# Antibody mutations against an Azospirillum thermophilum ribbon-helix-helix domain-containing protein

Target sequence: MARTSGGKEGPLLVCRNVKVSGRRTSLRMEPYIWESLKEICEREGMTLNEICTQIDQRKGEANLTASIRVFIVSYYRTAIGVRGFSENGPSSILRKAMDDAVPLDD

Starting antibody Fv, with heavy and light chains each numbered sequentially: VH: QVQLVQSGAEVKKPGSSVKVSCKASGGSSNVLDISWVRQAPGQGLEWMGGILDPRGTPNYAQKFQGRVTITADESTSTAYMELSSLRSEDTAVYYCARGFLGTYFFFFWGQGTLVTVSS VL: DIVMTQSPDSLAVSLGERATINCKSSQSLKKKGIKNPYLAWYQQKPGQPPKLLIYWAPSQGSGVPDRFSGSGSGTDFTLTISSLQAEDVAVYYCQQAYKTPVTFGQGTKVEIK

Here is the predicted structure of the unmutated complex.
Amino acid sequence: MARTSGGKEGPLLVCRNVKVSGRRTSLRMEPYIWESLKEICEREGMTLNEICTQIDQRKGEANLTASIRVFIVSYYRTAIGVRGFSENGPSSILRKAMDDAVPLDD
Amino acid sequence: QVQLVQSGAEVKKPGSSVKVSCKASGGSSNVLDISWVRQAPGQGLEWMGGILDPRGTPNYAQKFQGRVTITADESTSTAYMELSSLRSEDTAVYYCARGFLGTYFFFFWGQGTLVTVSS
Amino acid sequence: DIVMTQSPDSLAVSLGERATINCKSSQSLKKKGIKNPYLAWYQQKPGQPPKLLIYWAPSQGSGVPDRFSGSGSGTDFTLTISSLQAEDVAVYYCQQAYKTPVTFGQGTKVEIK
Repeated sequence: MARTSGGKEGPLLVCRNVKVSGRRTSLRMEPYIWESLKEICEREGMTLNEICTQIDQRKGEANLTASIRVFIVSYYRTAIGVRGFSENGPSSILRKAMDDAVPLDD
Repeated sequence: QVQLVQSGAEVKKPGSSVKVSCKASGGSSNVLDISWVRQAPGQGLEWMGGILDPRGTPNYAQKFQGRVTITADESTSTAYMELSSLRSEDTAVYYCARGFLGTYFFFFWGQGTLVTVSS
Repeated sequence: DIVMTQSPDSLAVSLGERATINCKSSQSLKKKGIKNPYLAWYQQKPGQPPKLLIYWAPSQGSGVPDRFSGSGSGTDFTLTISSLQAEDVAVYYCQQAYKTPVTFGQGTKVEIK
């Protein structure tokens, strides 16, 4: 389970072909980002291509992968705002988020 | 899988009202992006109104202003369209359709509800 | 209101041949700061609800075969079926999503010649 980033990330980035705004393109993003998009797609009944196309329409000067990451954060922050933090304590959220995003291997 | 399931066909007399329901399932329970589109026999598609505002404020086509009421019940994931003072020219199939991400691109449609207005 | 005008009203095309449908809007469907025009195409078969084929002018909807493509900008738009199949017999509608009231073209019936 790798978590490095940067220009030489090899196995940490997964490359997938998508259709965005009528054009085929390749996106390289972390597995956790792809998993998050899959979850959002399932919840909203949209395909990966459809979500990426909507983001592409609105991103302006930002690159697409950066905009996707911001969208994902915004999506889950909005979901939390609707339900709040009443279901989980603050320390359990931080620990789980750290473990999921930056896992420790032994 | 998002699905929109509408209430069944209705036969109504002129001057009465009809209320069609549209239940969303298989995804987000948000029904605040539902529009209503009707189609008279052998005719094209006509948008009547819809909700796209996060606060649930409906917009109506001017032609239907005063006769149509669009509402949503988030607790049951159900949207409603009520059309009053029915006339024979209101005979049509009524569709609910879901807009997406603040747009009126209708990715999901209900099966349609036939409303027949006859004496 | 934005008037959407399709041409032709009906079209007969041989199996495997190209079908082309045009749509004109009475005003531009392009907003500043948005990449593509607010234009969609729908397919409707008898007894069925419309199905989204194309949105944002060139973008294909879910499960839509590659033979369906959209193009155009501003006020002039085209739906192309590159190789007509038997299952493509339907009525096709363009639609503007630019502003309310949302409006549709009058429809184009596509048949096998």

Every structure and binding outcome here is a computed prediction, and none has been measured.

## Design 1

In CDR-H3, heavy Phe100 rests against target Met46, and heavy Phe107 against target Glu50. Relative to the starting design, does mutating both to Tyr give a tighter or a looser binder?

Prediction: Looser. No reliable pose emerges. The added hydroxyls may be hard to accommodate, though either mutation could be responsible.

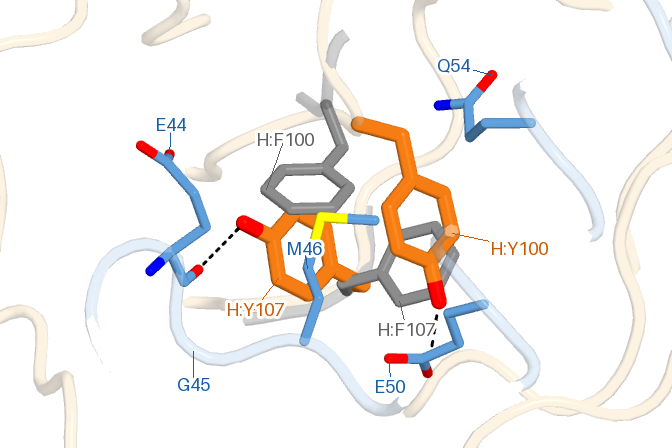
Heavy Phe100 to Tyr and Phe107 to Tyr near target Met46 and Glu50, with old side chains gray, new ones orange and target residues blue. The close-ups each come from a single predicted structure, whose polar contacts are dashed; the text goes by what most predictions agree on, which may be fewer bonds.

## Design 2

In CDR-L2, light Trp56 hydrogen-bonds to target Gln54 and lies against it and Gln57, while light Ser62's backbone bonds to target Glu50. Would Trp56 to Asn with Ser62 to Tyr make a stronger or a weaker candidate?

Prediction: Weaker, it seems. The model cannot place this variant with confidence. Asn lacks the broad ring that covers the glutamines, but Tyr62 may also contribute.

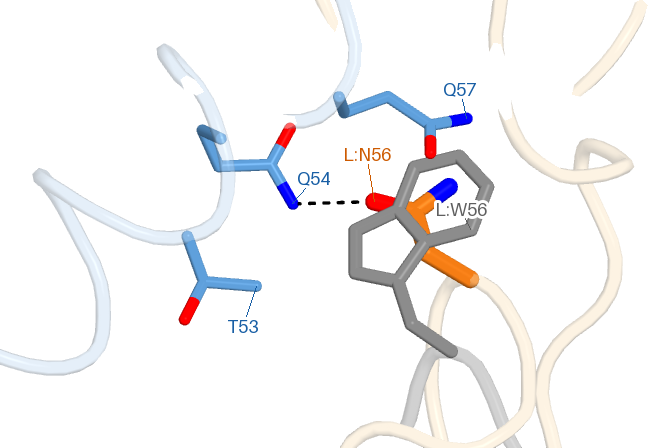
Light Trp56 to Asn beside target Gln54 and Gln57.

## Design 3

Heavy Leu101 contacts target Gln54, and its backbone bonds to target Arg58. Light Asn36, in CDR-L1, hydrogen-bonds to target Gln57 through backbone and side chain. Does Leu101 to Ile with Asn36 to Tyr weaken binding?

Prediction: Yes, greatly. The pose becomes uncertain. Losing Asn36's compact amide is a plausible cause, though the mutations are not separated.

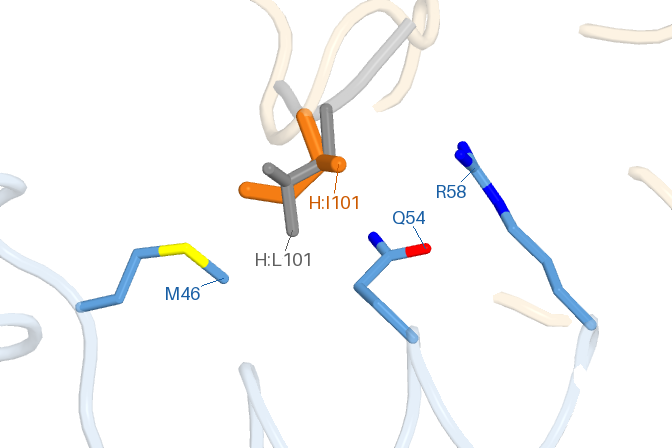
Heavy Leu101 to Ile, superimposed near target Gln54 and Arg58.

## Design 4

Light Lys35, in CDR-L1, forms a salt bridge with target Asp56 and a backbone bond with Gln57, but sits near the like charge of target Arg23. Is binding lost with Lys35 to Gln?

Prediction: Yes, binding declines, and no dependable pose is found. Neutral Gln gives up the salt bridge, which apparently outweighs any relief from repulsion.

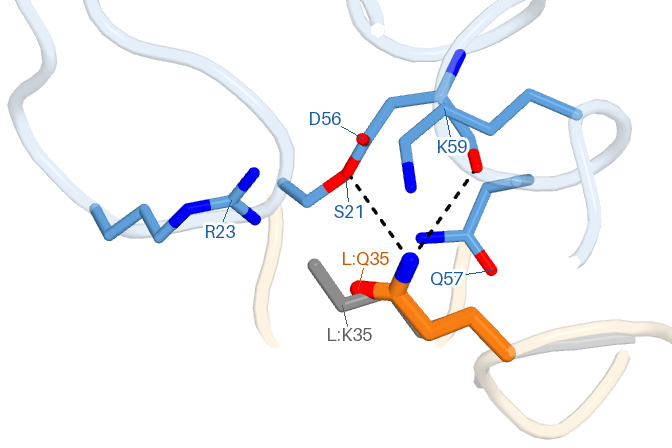
Light Lys35 to Gln near target Arg23, Asp56 and Gln57.

## Design 5

Heavy Ser28, in CDR-H1, shares a backbone hydrogen bond with target Arg43. Light Pro58, in CDR-L2, only brushes target Ser21 and Gly22. What is the expected outcome of Ser28 to Asn with Pro58 to Gln?

Prediction: Probably improved binding. Asn28 grazes target Glu44, and Gln58 hydrogen-bonds to the backbone of target Ser21. That bond, which proline cannot donate, may explain the gain, although neither mutation is tried alone. Both carry forward in the working design.

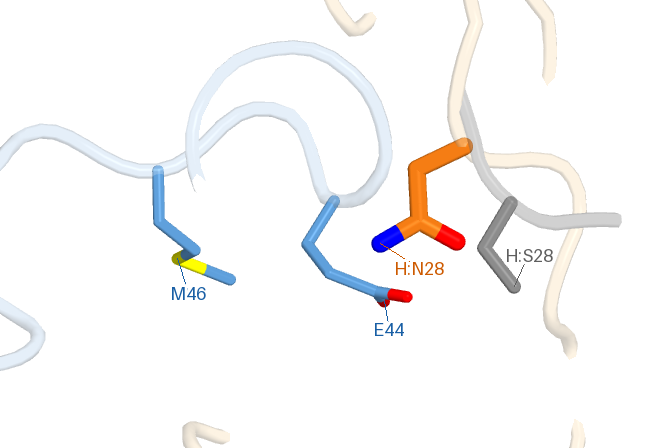
Heavy Ser28 to Asn, superimposed near target Glu44 and Met46.

## Design 6

Heavy Phe107 lies against target Glu50. Is Phe107 to His likely to hurt the interaction?

Prediction: No, it probably stays about the same. His keeps the Glu50 contact, suggesting that a smaller, more polar ring can serve. Heavy Phe100 and Leu101 lose interactions with target Gln54, and light Ser59 its bond to target Gly22, at little apparent cost. The working design keeps Phe107.

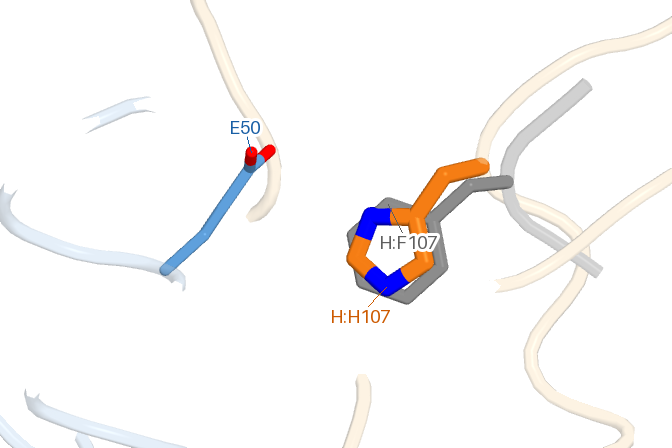
Heavy Phe107 to His beside target Glu50.

## Design 7

Light Trp56 now hydrogen-bonds to target Gln54 and rests on Gln57. Relative to the working design, is the Trp56 to Tyr variant a tighter or a looser binder?

Prediction: Tighter. Tyr keeps the hydrogen bond and lies against both glutamines, although light Ser59 loses its bond to target Gly22. A single ring with a polar tip seems to fit this helix face better. Tyr56 joins the working design.

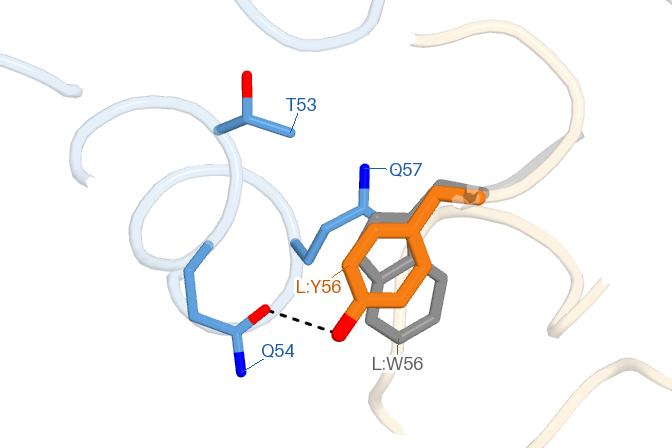
Light Trp56 to Tyr beside target Thr53, Gln54 and Gln57.

## Design 8

Light Ile34, in CDR-L1, skims target Gln57 and Arg58, while light Tyr55, in the framework, sits against target Thr53. Would Ile34 to Gln with Tyr55 to His make a stronger or a weaker candidate?

Prediction: Much weaker, it seems. No trustworthy pose remains. The smaller His may cover Thr53 poorly, but Gln34 could share the blame.

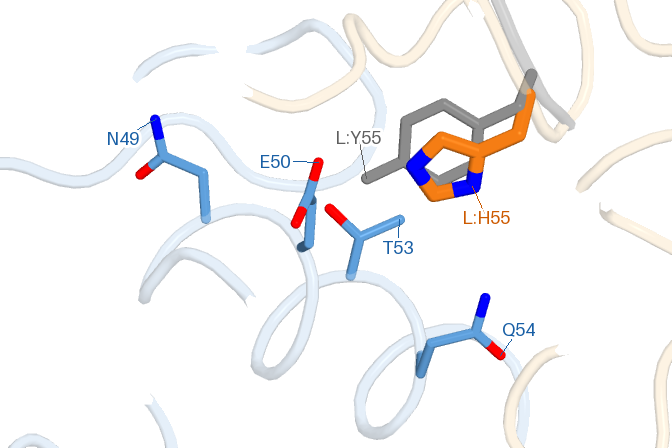
Light Tyr55 to His near target Glu50 and Thr53.

## Design 9

In CDR-L2, light Ser59 nestles against target Ser21, and light Ser62 lightly contacts target Thr47 and Glu50. Does mutating both to Arg weaken binding?

Prediction: Yes, greatly. The variant has no well-defined pose. Long, positive side chains may crowd the interface or repel target Lys19 and Arg23, and either site could be the cause.

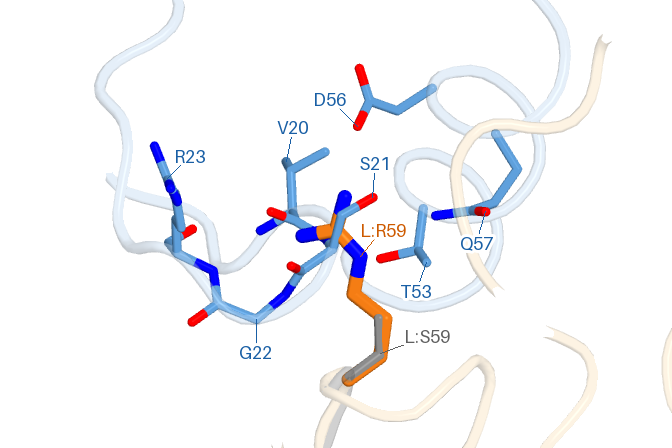
Light Ser59 to Arg, superimposed near target Ser21, Gly22 and Arg23.

## Design 10

Heavy Phe107 contacts target Glu50, and light Ser59 contacts target Ser21. Is binding lost with Phe107 to Leu and Ser59 to Pro?

Prediction: Yes, binding declines sharply, leaving the pose unresolved. Leu removes the flat ring that Phe and His share, while Pro constrains the CDR-L2 backbone. Either might matter.

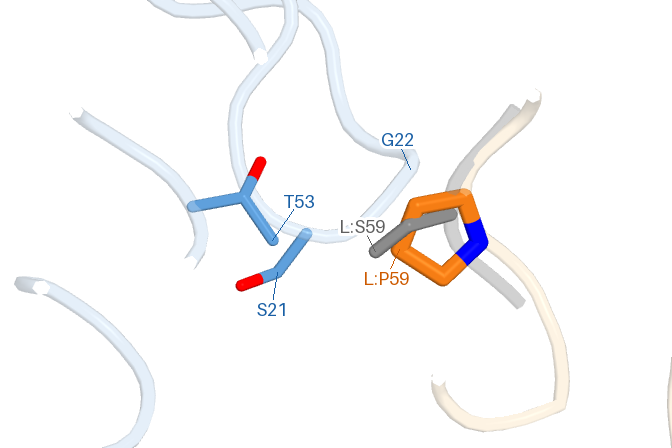
Light Ser59 to Pro near target Ser21 and Gly22.

## Design 11

Light Tyr56 hydrogen-bonds to target Gln54 and covers it and Gln57. What is the expected outcome of Tyr56 to Lys?

Prediction: Probably greatly diminished binding, with no convincing pose. Lys can donate hydrogen bonds but is flexible and charged. Since both Trp and Tyr sit well here, an aromatic face appears important.

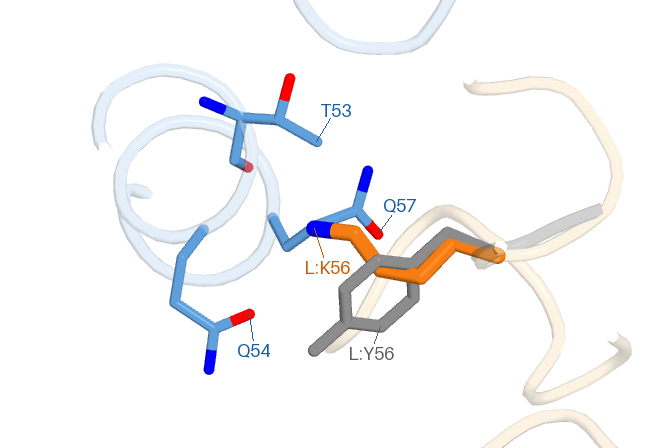
Light Tyr56 to Lys, superimposed near target Gln54 and Gln57.

## Design 12

Light Ile34 grazes target Gln57 and Arg58, and light Ser59 meets target Ser21. Is Ile34 to Val with Ser59 to Thr likely to hurt the interaction?

Prediction: Yes, it likely hurts a great deal. Val34 still brushes Gln57, Thr59 still meets Ser21, and heavy Asn28 gains a backbone bond with target Arg43. These contacts do not explain so large a drop.

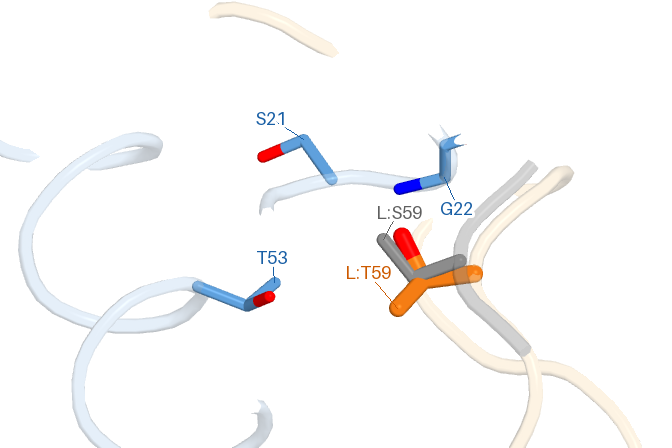
Light Ser59 to Thr near target Ser21 and Gly22.

## Design 13

Heavy Leu101 leans on target Gln54. Relative to the working design, is the Leu101 to Gly variant a tighter or a looser binder?

Prediction: Neither; affinity roughly matches. Gly hardly reaches Gln54, and heavy Phe108 loses contact with target Met46. The leucine side chain seems to contribute little, though it stays in the working design.

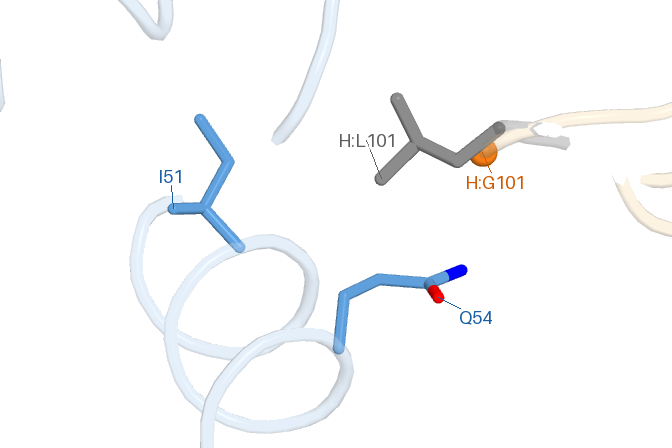
Heavy Leu101 to Gly near target Ile51 and Gln54.

## Design 14

Heavy Leu101 touches target Gln54, while light Asn36 lies against target Gln57 and hydrogen-bonds to it. Would Leu101 to Val with Asn36 to Arg make a stronger or a weaker candidate?

Prediction: Much weaker, it seems. No pose is well supported. Because position 101 tolerates Gly, suspicion falls on Arg36, which may be too long for Asn's bonding geometry. Valine's branching near the backbone remains a possible cause.

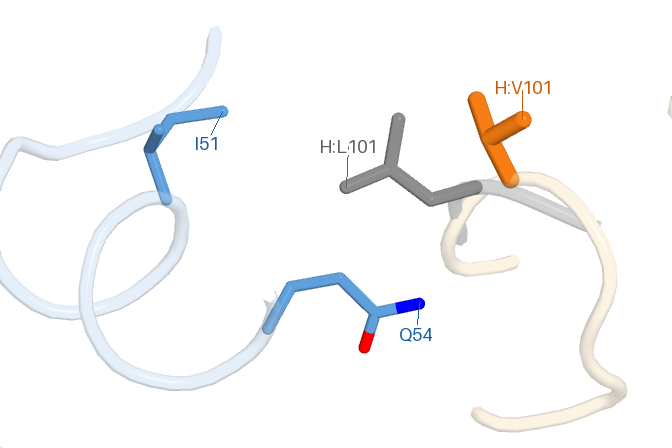
Heavy Leu101 to Val, superimposed near target Ile51 and Gln54.

## Design 15

Heavy Phe108, in CDR-H3, rests on target Met46. Does Phe108 to Ala weaken binding?

Prediction: Yes. Ala makes no lasting target contact. Heavy Phe107 also slips off target Glu50, and light Tyr56 no longer rests against target Gln54. The ring may both cover the nonpolar methionine and brace other interface residues.

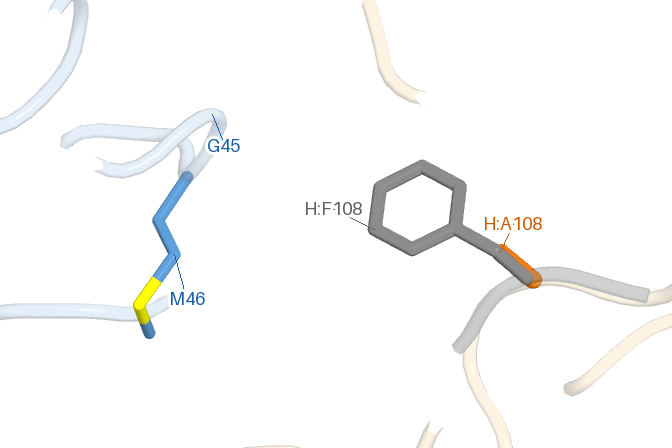
Heavy Phe108 to Ala near target Gly45 and Met46.

## Design 16

Heavy Phe100 spans target Met46, Glu50 and Gln54, and light Ser59 adjoins target Ser21. Is binding lost with Phe100 to Leu and Ser59 to Tyr?

Prediction: Yes, binding declines steeply, and the model settles on no clear pose. Leu offers less surface than Phe, while Tyr may crowd the Ser21 loop. Their effects cannot be separated.

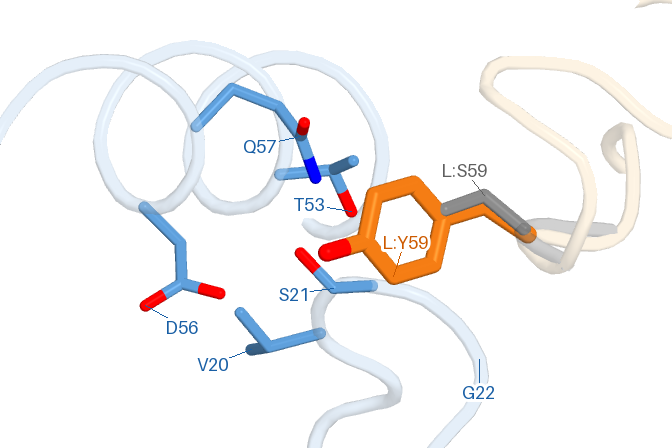
Light Ser59 to Tyr, superimposed near target Ser21, Gly22 and Thr53.

## Design 17

Heavy Gly99 and Gly102, in CDR-H3, make no persistent contact with the target. What is the expected outcome of mutating both to Ser?

Prediction: Probably improved binding. Neither serine engages the target. Heavy Phe100 gains contact with target Gly45 while leaving Glu50 and Gln54, and heavy Asn28 loses a hydrogen bond to target Glu44. These shifts do not explain the gain, but replacing flexible glycines may steady the loop. Both serines enter the working design.

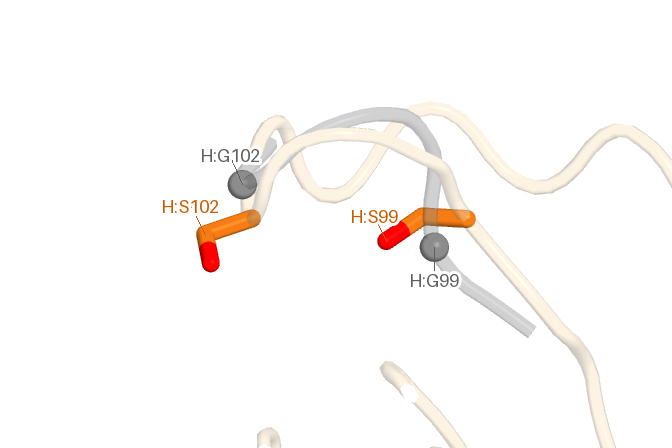
Heavy Gly99 to Ser and Gly102 to Ser, with no target residue close enough to be drawn.

## Design 18

Light Lys35 forms a salt bridge with target Asp56, and both it and light Asn36 hydrogen-bond to target Gln57. Is Lys35 to Gln with Asn36 to Tyr likely to hurt the interaction?

Prediction: Yes, it likely hurts badly. The backbone bonds to Gln57 survive, Tyr36 reaches target Ser21 and bonds to Arg23, and heavy Asn28 meets target Arg43. However, the salt bridge and Asn36's side-chain bond are gone, and the new contacts apparently cannot compensate. The working design is unchanged.

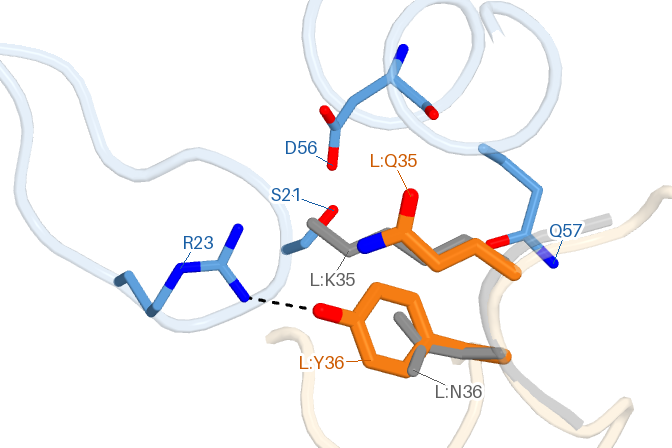
Light Lys35 to Gln and Asn36 to Tyr near target Ser21, Arg23, Asp56 and Gln57.

## What the target wants from a binder

Design 17 is the best overall, with a confidently modelled interface and far better predicted binding than the start. It carries heavy Ser28 to Asn, Gly99 to Ser and Gly102 to Ser, plus light Trp56 to Tyr and Pro58 to Gln.

Final sequence: VH: QVQLVQSGAEVKKPGSSVKVSCKASGGNSNVLDISWVRQAPGQGLEWMGGILDPRGTPNYAQKFQGRVTITADESTSTAYMELSSLRSEDTAVYYCARSFLSTYFFFFWGQGTLVTVSS VL: DIVMTQSPDSLAVSLGERATINCKSSQSLKKKGIKNPYLAWYQQKPGQPPKLLIYYAQSQGSGVPDRFSGSGSGTDFTLTISSLQAEDVAVYYCQQAYKTPVTFGQGTKVEIK

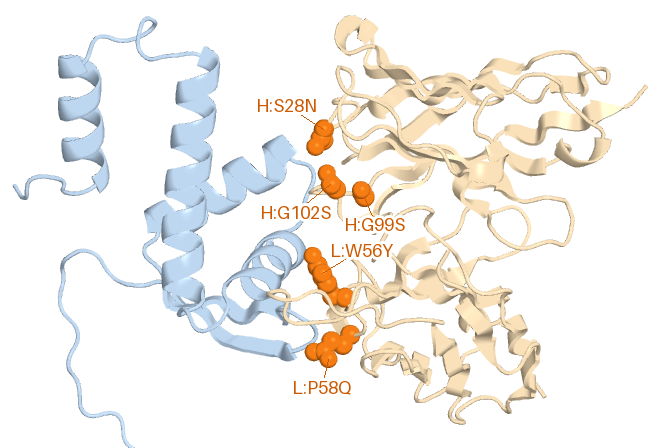
The final complex, with the target pale blue, the binder pale orange and side chains that differ from the start as orange spheres.

Along the target helix bearing Thr53, Gln54, Asp56 and Gln57, the predictions favor aromatic packing combined with well-placed polar groups. The clearest preferences are a hydrogen-bonding ring at light 56, with Tyr ahead of Trp, and a positive Lys at light 35 facing Asp56. Paired mutations also support keeping light Asn36 on Gln57 and light Tyr55 on Thr53.

At the target's Ser21 loop, the predictions favor a small light Ser59 and a hydrogen-bond donor such as light Gln58. Nearby, light Asp66 forms salt bridges with target Lys19 and Arg24, though it is never varied.

In the heavy chain, they favor Phe100 against target Gly45 and Met46, a ring at 107 against Glu50, and Phe over Ala at 108. Leu101's side chain appears dispensable. Ser99 and Ser102 help as a pair without touching the target, and Asn28, favored together with light Gln58, bonds to the backbone of target Glu44.

The predictions argue against removing the rings at light 56 or heavy 108, or neutralizing light Lys35. Every replacement of light Ile34, Asn36, Ser59 or Ser62 also fares worse, but always alongside another mutation, so those warnings are less certain.